Interviewer: The target is a thermonuclease family protein from Alphaproteobacteria.

Target sequence: MILRLTVLLILTSNASLANDRVTVIDGDTIKYGTTRIRLKEIDAPELGQECKNKTTGFTFDCGEKSKKTLLQLMQSRSIRCKYDARDDKYGRKLGTCFAGELNLNAAMISKGWAVTPDGYPSQYRLLEYGAKEAGRGIWETIFIHPREWRKFKK

Starting minibinder: MLTEMEKAEKLYALIRLARRSEDKELIKALIEKIERLYPKMKEPEIREVVEPFLKKLKKKAKQ

Predicted starting complex, target first:
Amino acid sequence: MILRLTVLLILTSNASLANDRVTVIDGDTIKYGTTRIRLKEIDAPELGQECKNKTTGFTFDCGEKSKKTLLQLMQSRSIRCKYDARDDKYGRKLGTCFAGELNLNAAMISKGWAVTPDGYPSQYRLLEYGAKEAGRGIWETIFIHPREWRKFKK
Amino acid sequence: MLTEMEKAEKLYALIRLARRSEDKELIKALIEKIERLYPKMKEPEIREVVEPFLKKLKKKAKQ
Repeated sequence: MILRLTVLLILTSNASLANDRVTVIDGDTIKYGTTRIRLKEIDAPELGQECKNKTTGFTFDCGEKSKKTLLQLMQSRSIRCKYDARDDKYGRKLGTCFAGELNLNAAMISKGWAVTPDGYPSQYRLLEYGAKEAGRGIWETIFIHPREWRKFKK
Repeated sequence: MLTEMEKAEKLYALIRLARRSEDKELIKALIEKIERLYPKMKEPEIREVVEPFLKKLKKKAKQ
């Protein structure tokens, strides 16, 4: 008598309890309750900003992809941030945010869905270099630096 | 004492210089500097970025 072992896959749908108070606005901005938090020292493509894949030539909204990447990195983990003493001129906190042990600012750079600020030294320089060399995220595309793109949209 | 920013920029410069060099003794010296510095970085993903570069540089220094 051959015993067949049936592996029952139990798919549980957990409510997004860890992120109920957190909203992803775009690839470098989140909202916790009523507080807007800017992920400092990174610059993500703007919502509606287009990138062109170098291999396929396909154009897409890389701001939306960057936003989705940040949401995926957060998953169901608890979010905590370390803030600078000063808000920006728009009343946003400037911070480094974590999903569990994961530094979200660093991870957005290493995944290639944000870049370092143009023209200045950065603690994320080497992570950006690694992402660029590996062709991750926007580094596989033709894109305009988000700071420069913002200038053209004014 | 170096800040996180200064360590990151120095590591970047050291790796770039070693990758561009054909001088085996210079590459070995640069590897040594990189190996002493990168463990001092707070960001844990730095190791995942640096180790592949070190592997390639060590191979290059032996050729």

Every structure and binding outcome here is predicted, not measured.

The first mutant changes the binder's E to M at position 4 and E to I at position 43. What happens?

Designer: Binder E4 grazes target Q123, while E43, in a binder loop, hydrogen-bonds to target N103 and rests against A106. The pair is computed to be unfavorable. No reliable bound arrangement emerges, and I cannot separate the two effects.

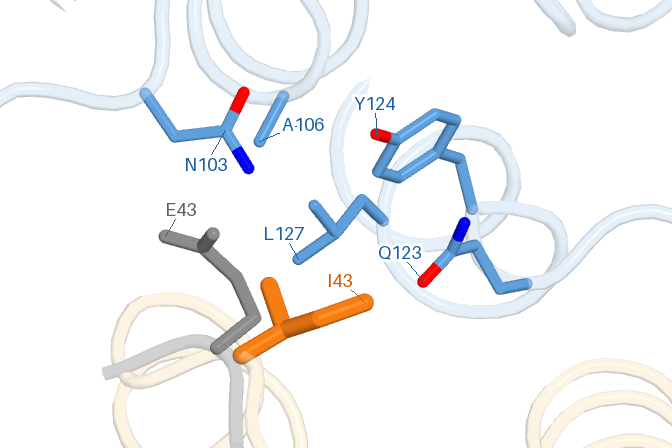
E to I at position 43 near target N103 and A106, with the old side chain gray, the new one orange and target residues blue. Here and below, any dashes link polar atoms that lie close in one sampled model; the description keeps to bonds found in a majority of the models.

Interviewer: What about Y to W at position 12?

Designer: This tyrosine, on the binder's first helix, lies against target R125 and Y129. Predicted binding is weaker. The mutant's placement is uncertain, but the larger ring may fit poorly here.

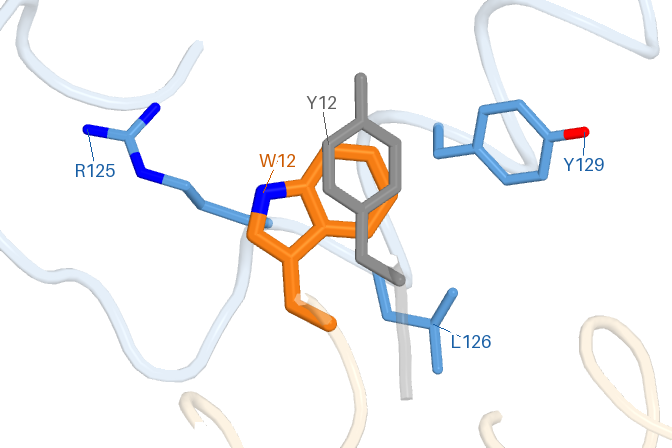
Y to W at position 12, with target R125, L126 and Y129.

Interviewer: And E to R at position 43 with V to E at position 49?

Designer: Binder E43 meets target N103 and A106, and V49, on the binder's third helix, touches target L126 and L127. The mutant is far inferior by the score, with no dependable complex. Either charge change could be responsible.

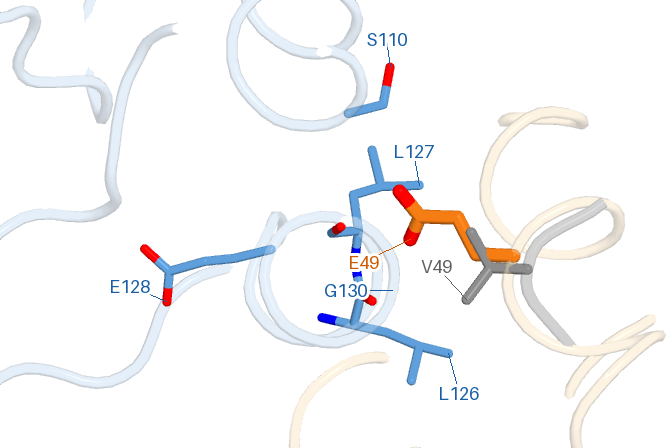
V to E at position 49, overlaid on the earlier design's pose, with target L126 and L127.

Interviewer: How does E to V at position 9 fare?

Designer: That glutamate contacts target P121, hydrogen-bonds to the S122 backbone and forms a salt bridge with R125. Predicted binding is much weaker, and the pose is unresolved. A short, branched valine can make neither polar interaction and may offer little in exchange.

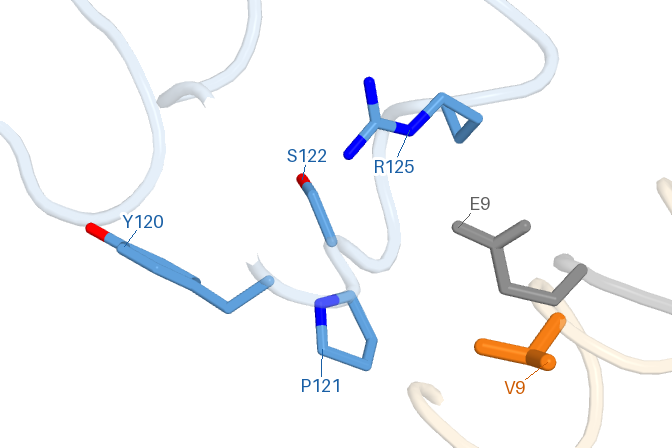
E to V at position 9, with target P121, S122 and R125.

Interviewer: Suppose it is E to F at position 9, plus E to V at position 43?

Designer: These glutamates supply polar links to target S122, R125 and N103. The combination is computed to be strongly unfavorable. Losing those links may matter, though there is no trustworthy structure to inspect.

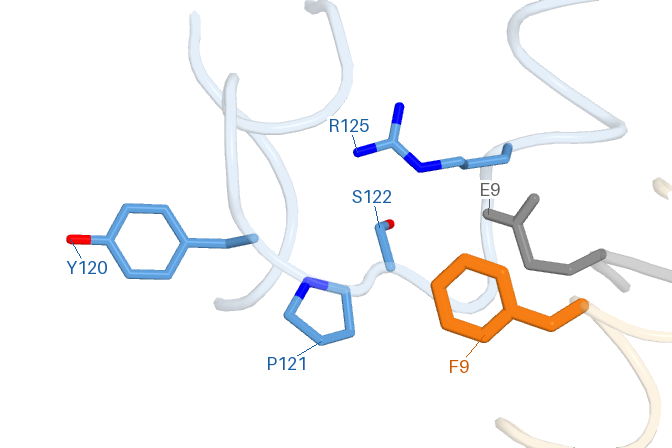
E to F at position 9, with target P121, S122 and R125.

Interviewer: What of A to M at position 8 with R to K at position 16?

Designer: Binder A8 sits against target Q123, and binder R16 against target Y129. This mutant is far inferior by the score and cannot be placed reliably. The starting sequence remains the working design.

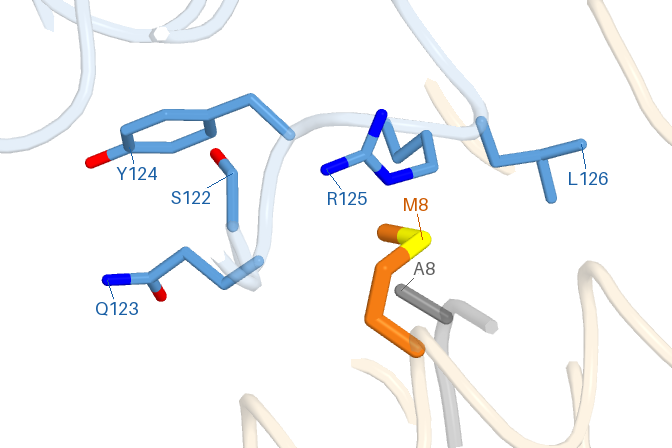
A to M at position 8, with target S122, Q123 and L126.

Interviewer: And R to K at position 16 alone?

Designer: Replacing just the arginine beside target Y129 is computed to be favorable, so this becomes the working design. Lysine only brushes that ring, binder V49 gains target G130, and binder E43 loses its hydrogen bond. These contacts do not readily explain the gain. The comparison does implicate methionine at position 8 in the previous result, perhaps through crowding.

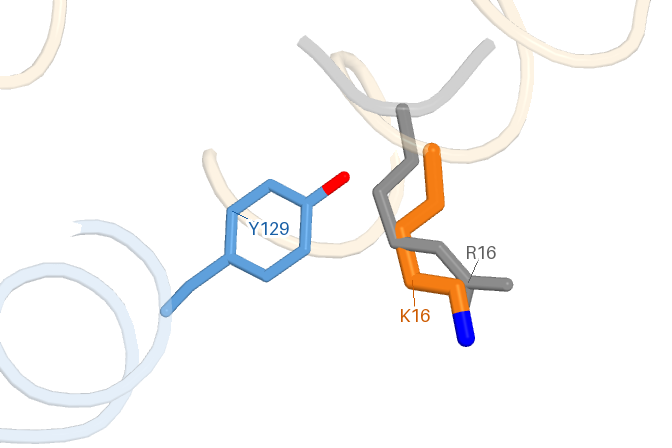
R to K at position 16, with target Y129.

Interviewer: What about M to I at position 5 with E to R at position 43?

Designer: Binder M5 lies across the target's P121, S122 and Q123 loop, while binder E43 touches target A106. Predicted binding is much weaker, without a credible pose. Isoleucine may lack methionine's reach, or arginine may be the problem.

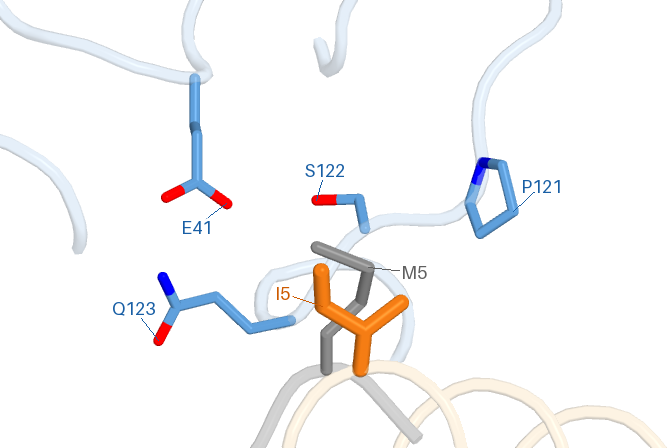
M to I at position 5, with target P121, S122 and Q123.

Interviewer: And E to R at position 43 with F to L at position 53?

Designer: The glutamate touches target A106, and the phenylalanine contacts target Y129 and E133 in the starting model. The mutant is far inferior by the score, its placement again uncertain. Every mutant with arginine at position 43 fares badly, which makes it suspect, although it never appears alone.

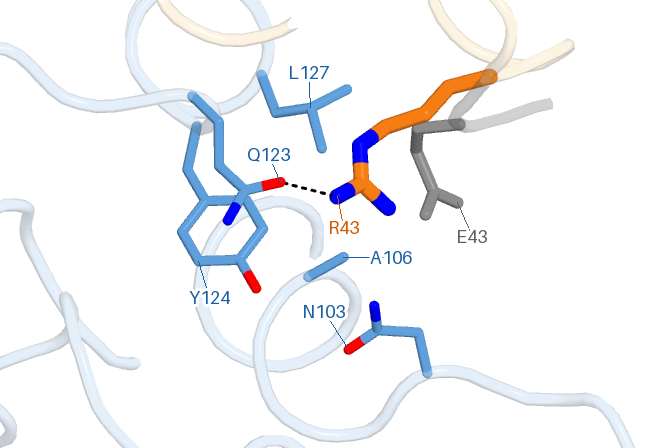
E to R at position 43, with target N103 and A106.

Interviewer: How about E to L at position 9 with V to E at position 49?

Designer: Binder E9 engages target P121, S122 and R125, while binder V49 now touches target L126 and G130. Predicted binding is stronger, and both mutations join the working design. Leucine only skims the old partners, but binder E49 lies along target L126, L127 and G130 and forms a salt bridge with R136. Among other shifts, binder Y12 gains target L126, binder I46 loses it, and binder E43 regains its hydrogen bond.

The new salt bridge may offset the lost one, and leucine generally suits helices better than valine, but neither mutation can take sole credit. The earlier setback with glutamate at position 49 apparently depends on its context.

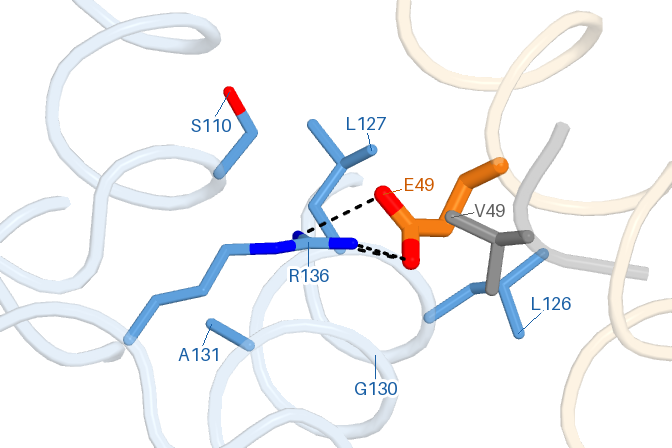
V to E at position 49, with target L126, L127, G130 and R136.

Interviewer: What does F to A at position 53 do?

Designer: The ring now covers target L126, Y129, G130 and E133. Removing it is computed to be strongly unfavorable. No convincing complex remains, probably because alanine is too small to cover that stretch of helix.

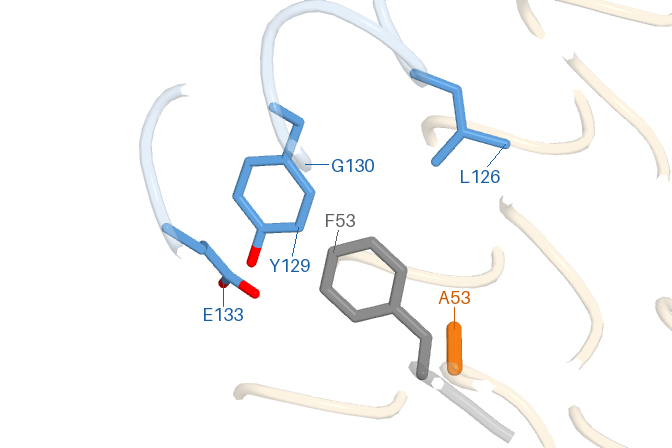
F to A at position 53, with target L126, Y129, G130 and E133.

Interviewer: And E to I at position 45?

Designer: In the working design, this glutamate rests against target A106 and L127. The mutant is far superior by the score and is carried forward. Isoleucine keeps both contacts and adds target A107, although binder L11 loses target L126 and binder E49 loses target G130. This nonpolar patch probably prefers a hydrocarbon side chain to a charge that is costly to bury.

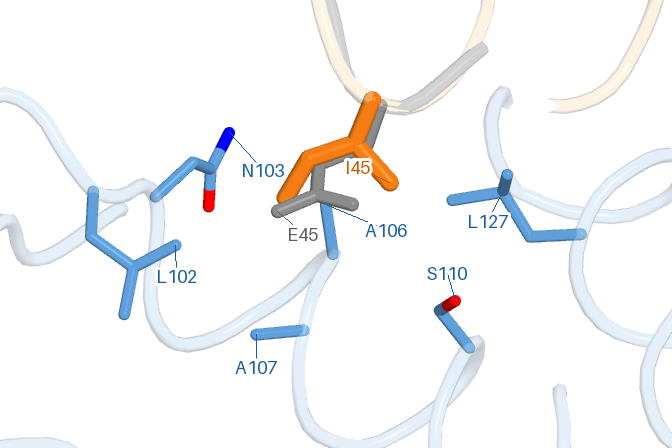
E to I at position 45, with target A106, A107 and L127.

Interviewer: What about R to M at position 19 with P to R at position 52?

Designer: Binder R19 leans on and hydrogen-bonds to target Y129, and forms a salt bridge with target E133. Binder P52 has no consistent contact. Predicted binding is stronger, so the working design takes both.

Methionine keeps only the packing against target Y129, the new arginine sits near the like-charged target R136, and binder E49 trades target L126 for G130. The contacts do not explain the gain. Removing proline may steady the third helix, but neither mutation is isolated.

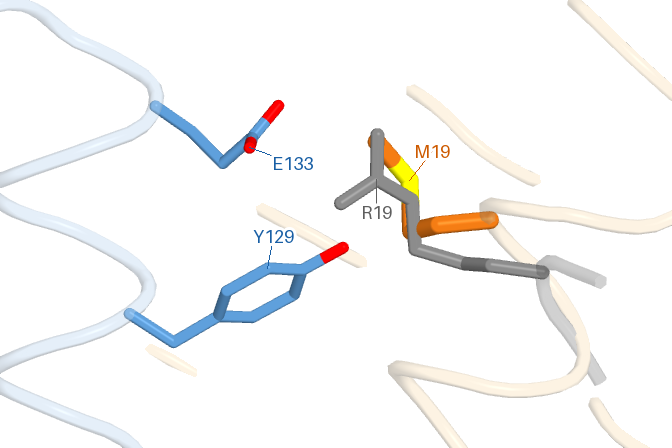
R to M at position 19, with target Y129 and E133.

Interviewer: How does K to I at position 16 fare?

Designer: The lysine only grazes target Y129. Predicted binding is about the same, so lysine stays. Isoleucine makes fuller contact with the ring, which suggests that extra packing here adds little.

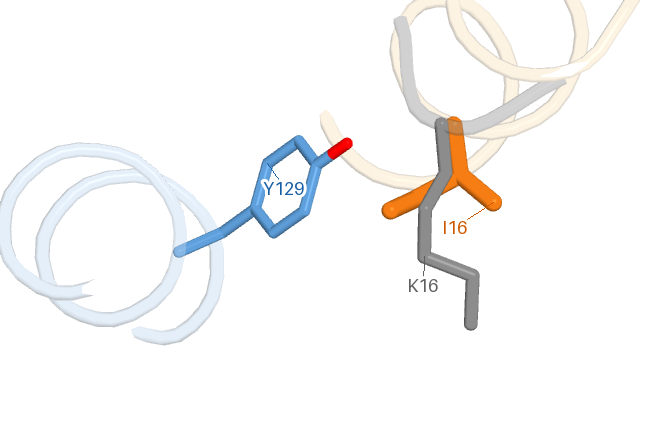
K to I at position 16, with target Y129.

Interviewer: And M to A at position 5?

Designer: Methionine spans target P121, S122 and Q123. The mutation is computed to be roughly neutral and is not kept. Alanine scarcely reaches target Q123, but binder L9 settles against target P121, possibly compensating. Lost reach alone therefore seems unlikely to explain the earlier mutant with isoleucine here.

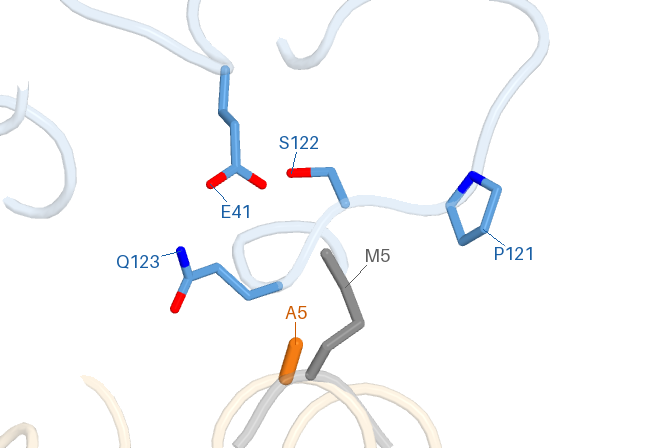
M to A at position 5, with target P121, S122 and Q123.

Interviewer: What about I to Y at position 45 with E to W at position 49?

Designer: The isoleucine covers target A106, A107 and L127, while the glutamate touches target L127 and G130 and pairs with R136. Predicted binding is much weaker. Tyrosine adds target L102 and S110, and tryptophan hydrogen-bonds to S110 and lies against R136, but the salt bridge is gone. That loss, or the bulk of two rings, may outweigh the added contacts.

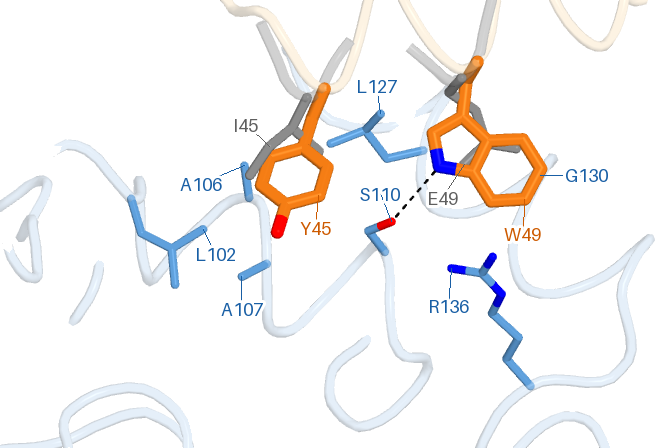
I to Y at position 45 and E to W at position 49, with target A106, S110, L127 and R136.

Interviewer: And I to V at position 46?

Designer: The isoleucine touches target L127. The mutant is comparable by the score, so the working design is unchanged. Valine keeps the same contact, suggesting that the extra carbon contributes little.

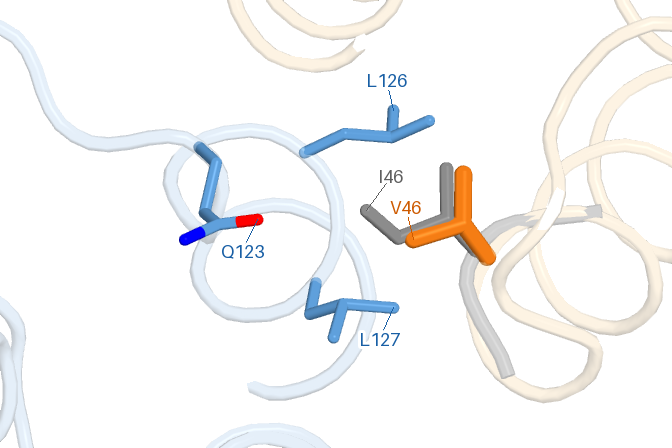
I to V at position 46, with target Q123, L126 and L127.

Interviewer: Which design is best overall?

Designer: It carries E to L at position 9, R to K at position 16, R to M at position 19, E to I at position 45, V to E at position 49 and P to R at position 52. Its predicted binding is much stronger than the starting design's, and its interface is modelled with confidence.

Final sequence: MLTEMEKALKLYALIKLAMRSEDKELIKALIEKIERLYPKMKEPIIREEVERFLKKLKKKAKQ

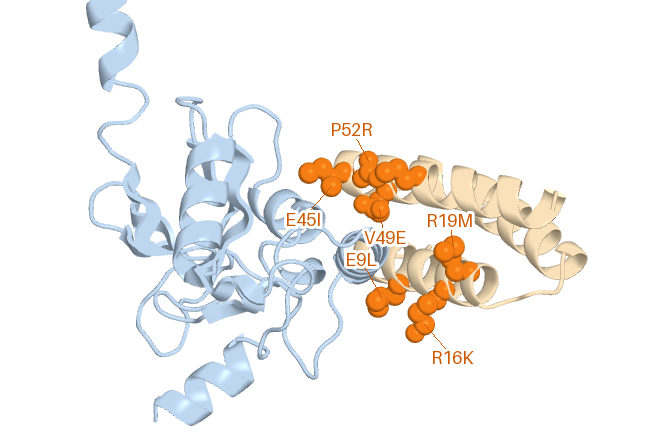
The whole final complex, with the target pale blue, the binder pale orange and side chains that differ from the start as orange spheres.

Interviewer: So what does this target want from a binder?

Designer: The predictions favor nonpolar coverage of target L126, L127 and Y129, with polar contacts alongside. On the binder, the clearest preferences are isoleucine at position 45, against target A106, A107 and L127, and a phenylalanine ring at position 53. Tyrosine is preferred to tryptophan at position 12, and either isoleucine or valine serves at position 46.

Less certainly, because the mutations come in pairs, the predictions favor a small residue at position 8, glutamate at position 43 by target N103, and glutamate at position 49 facing target R136. Extra packing at positions 5 and 16 brings little computed benefit. The predictions argue against alanine at position 53, valine at position 9, large aromatics at positions 45 and 49 together, and probably arginine at position 43.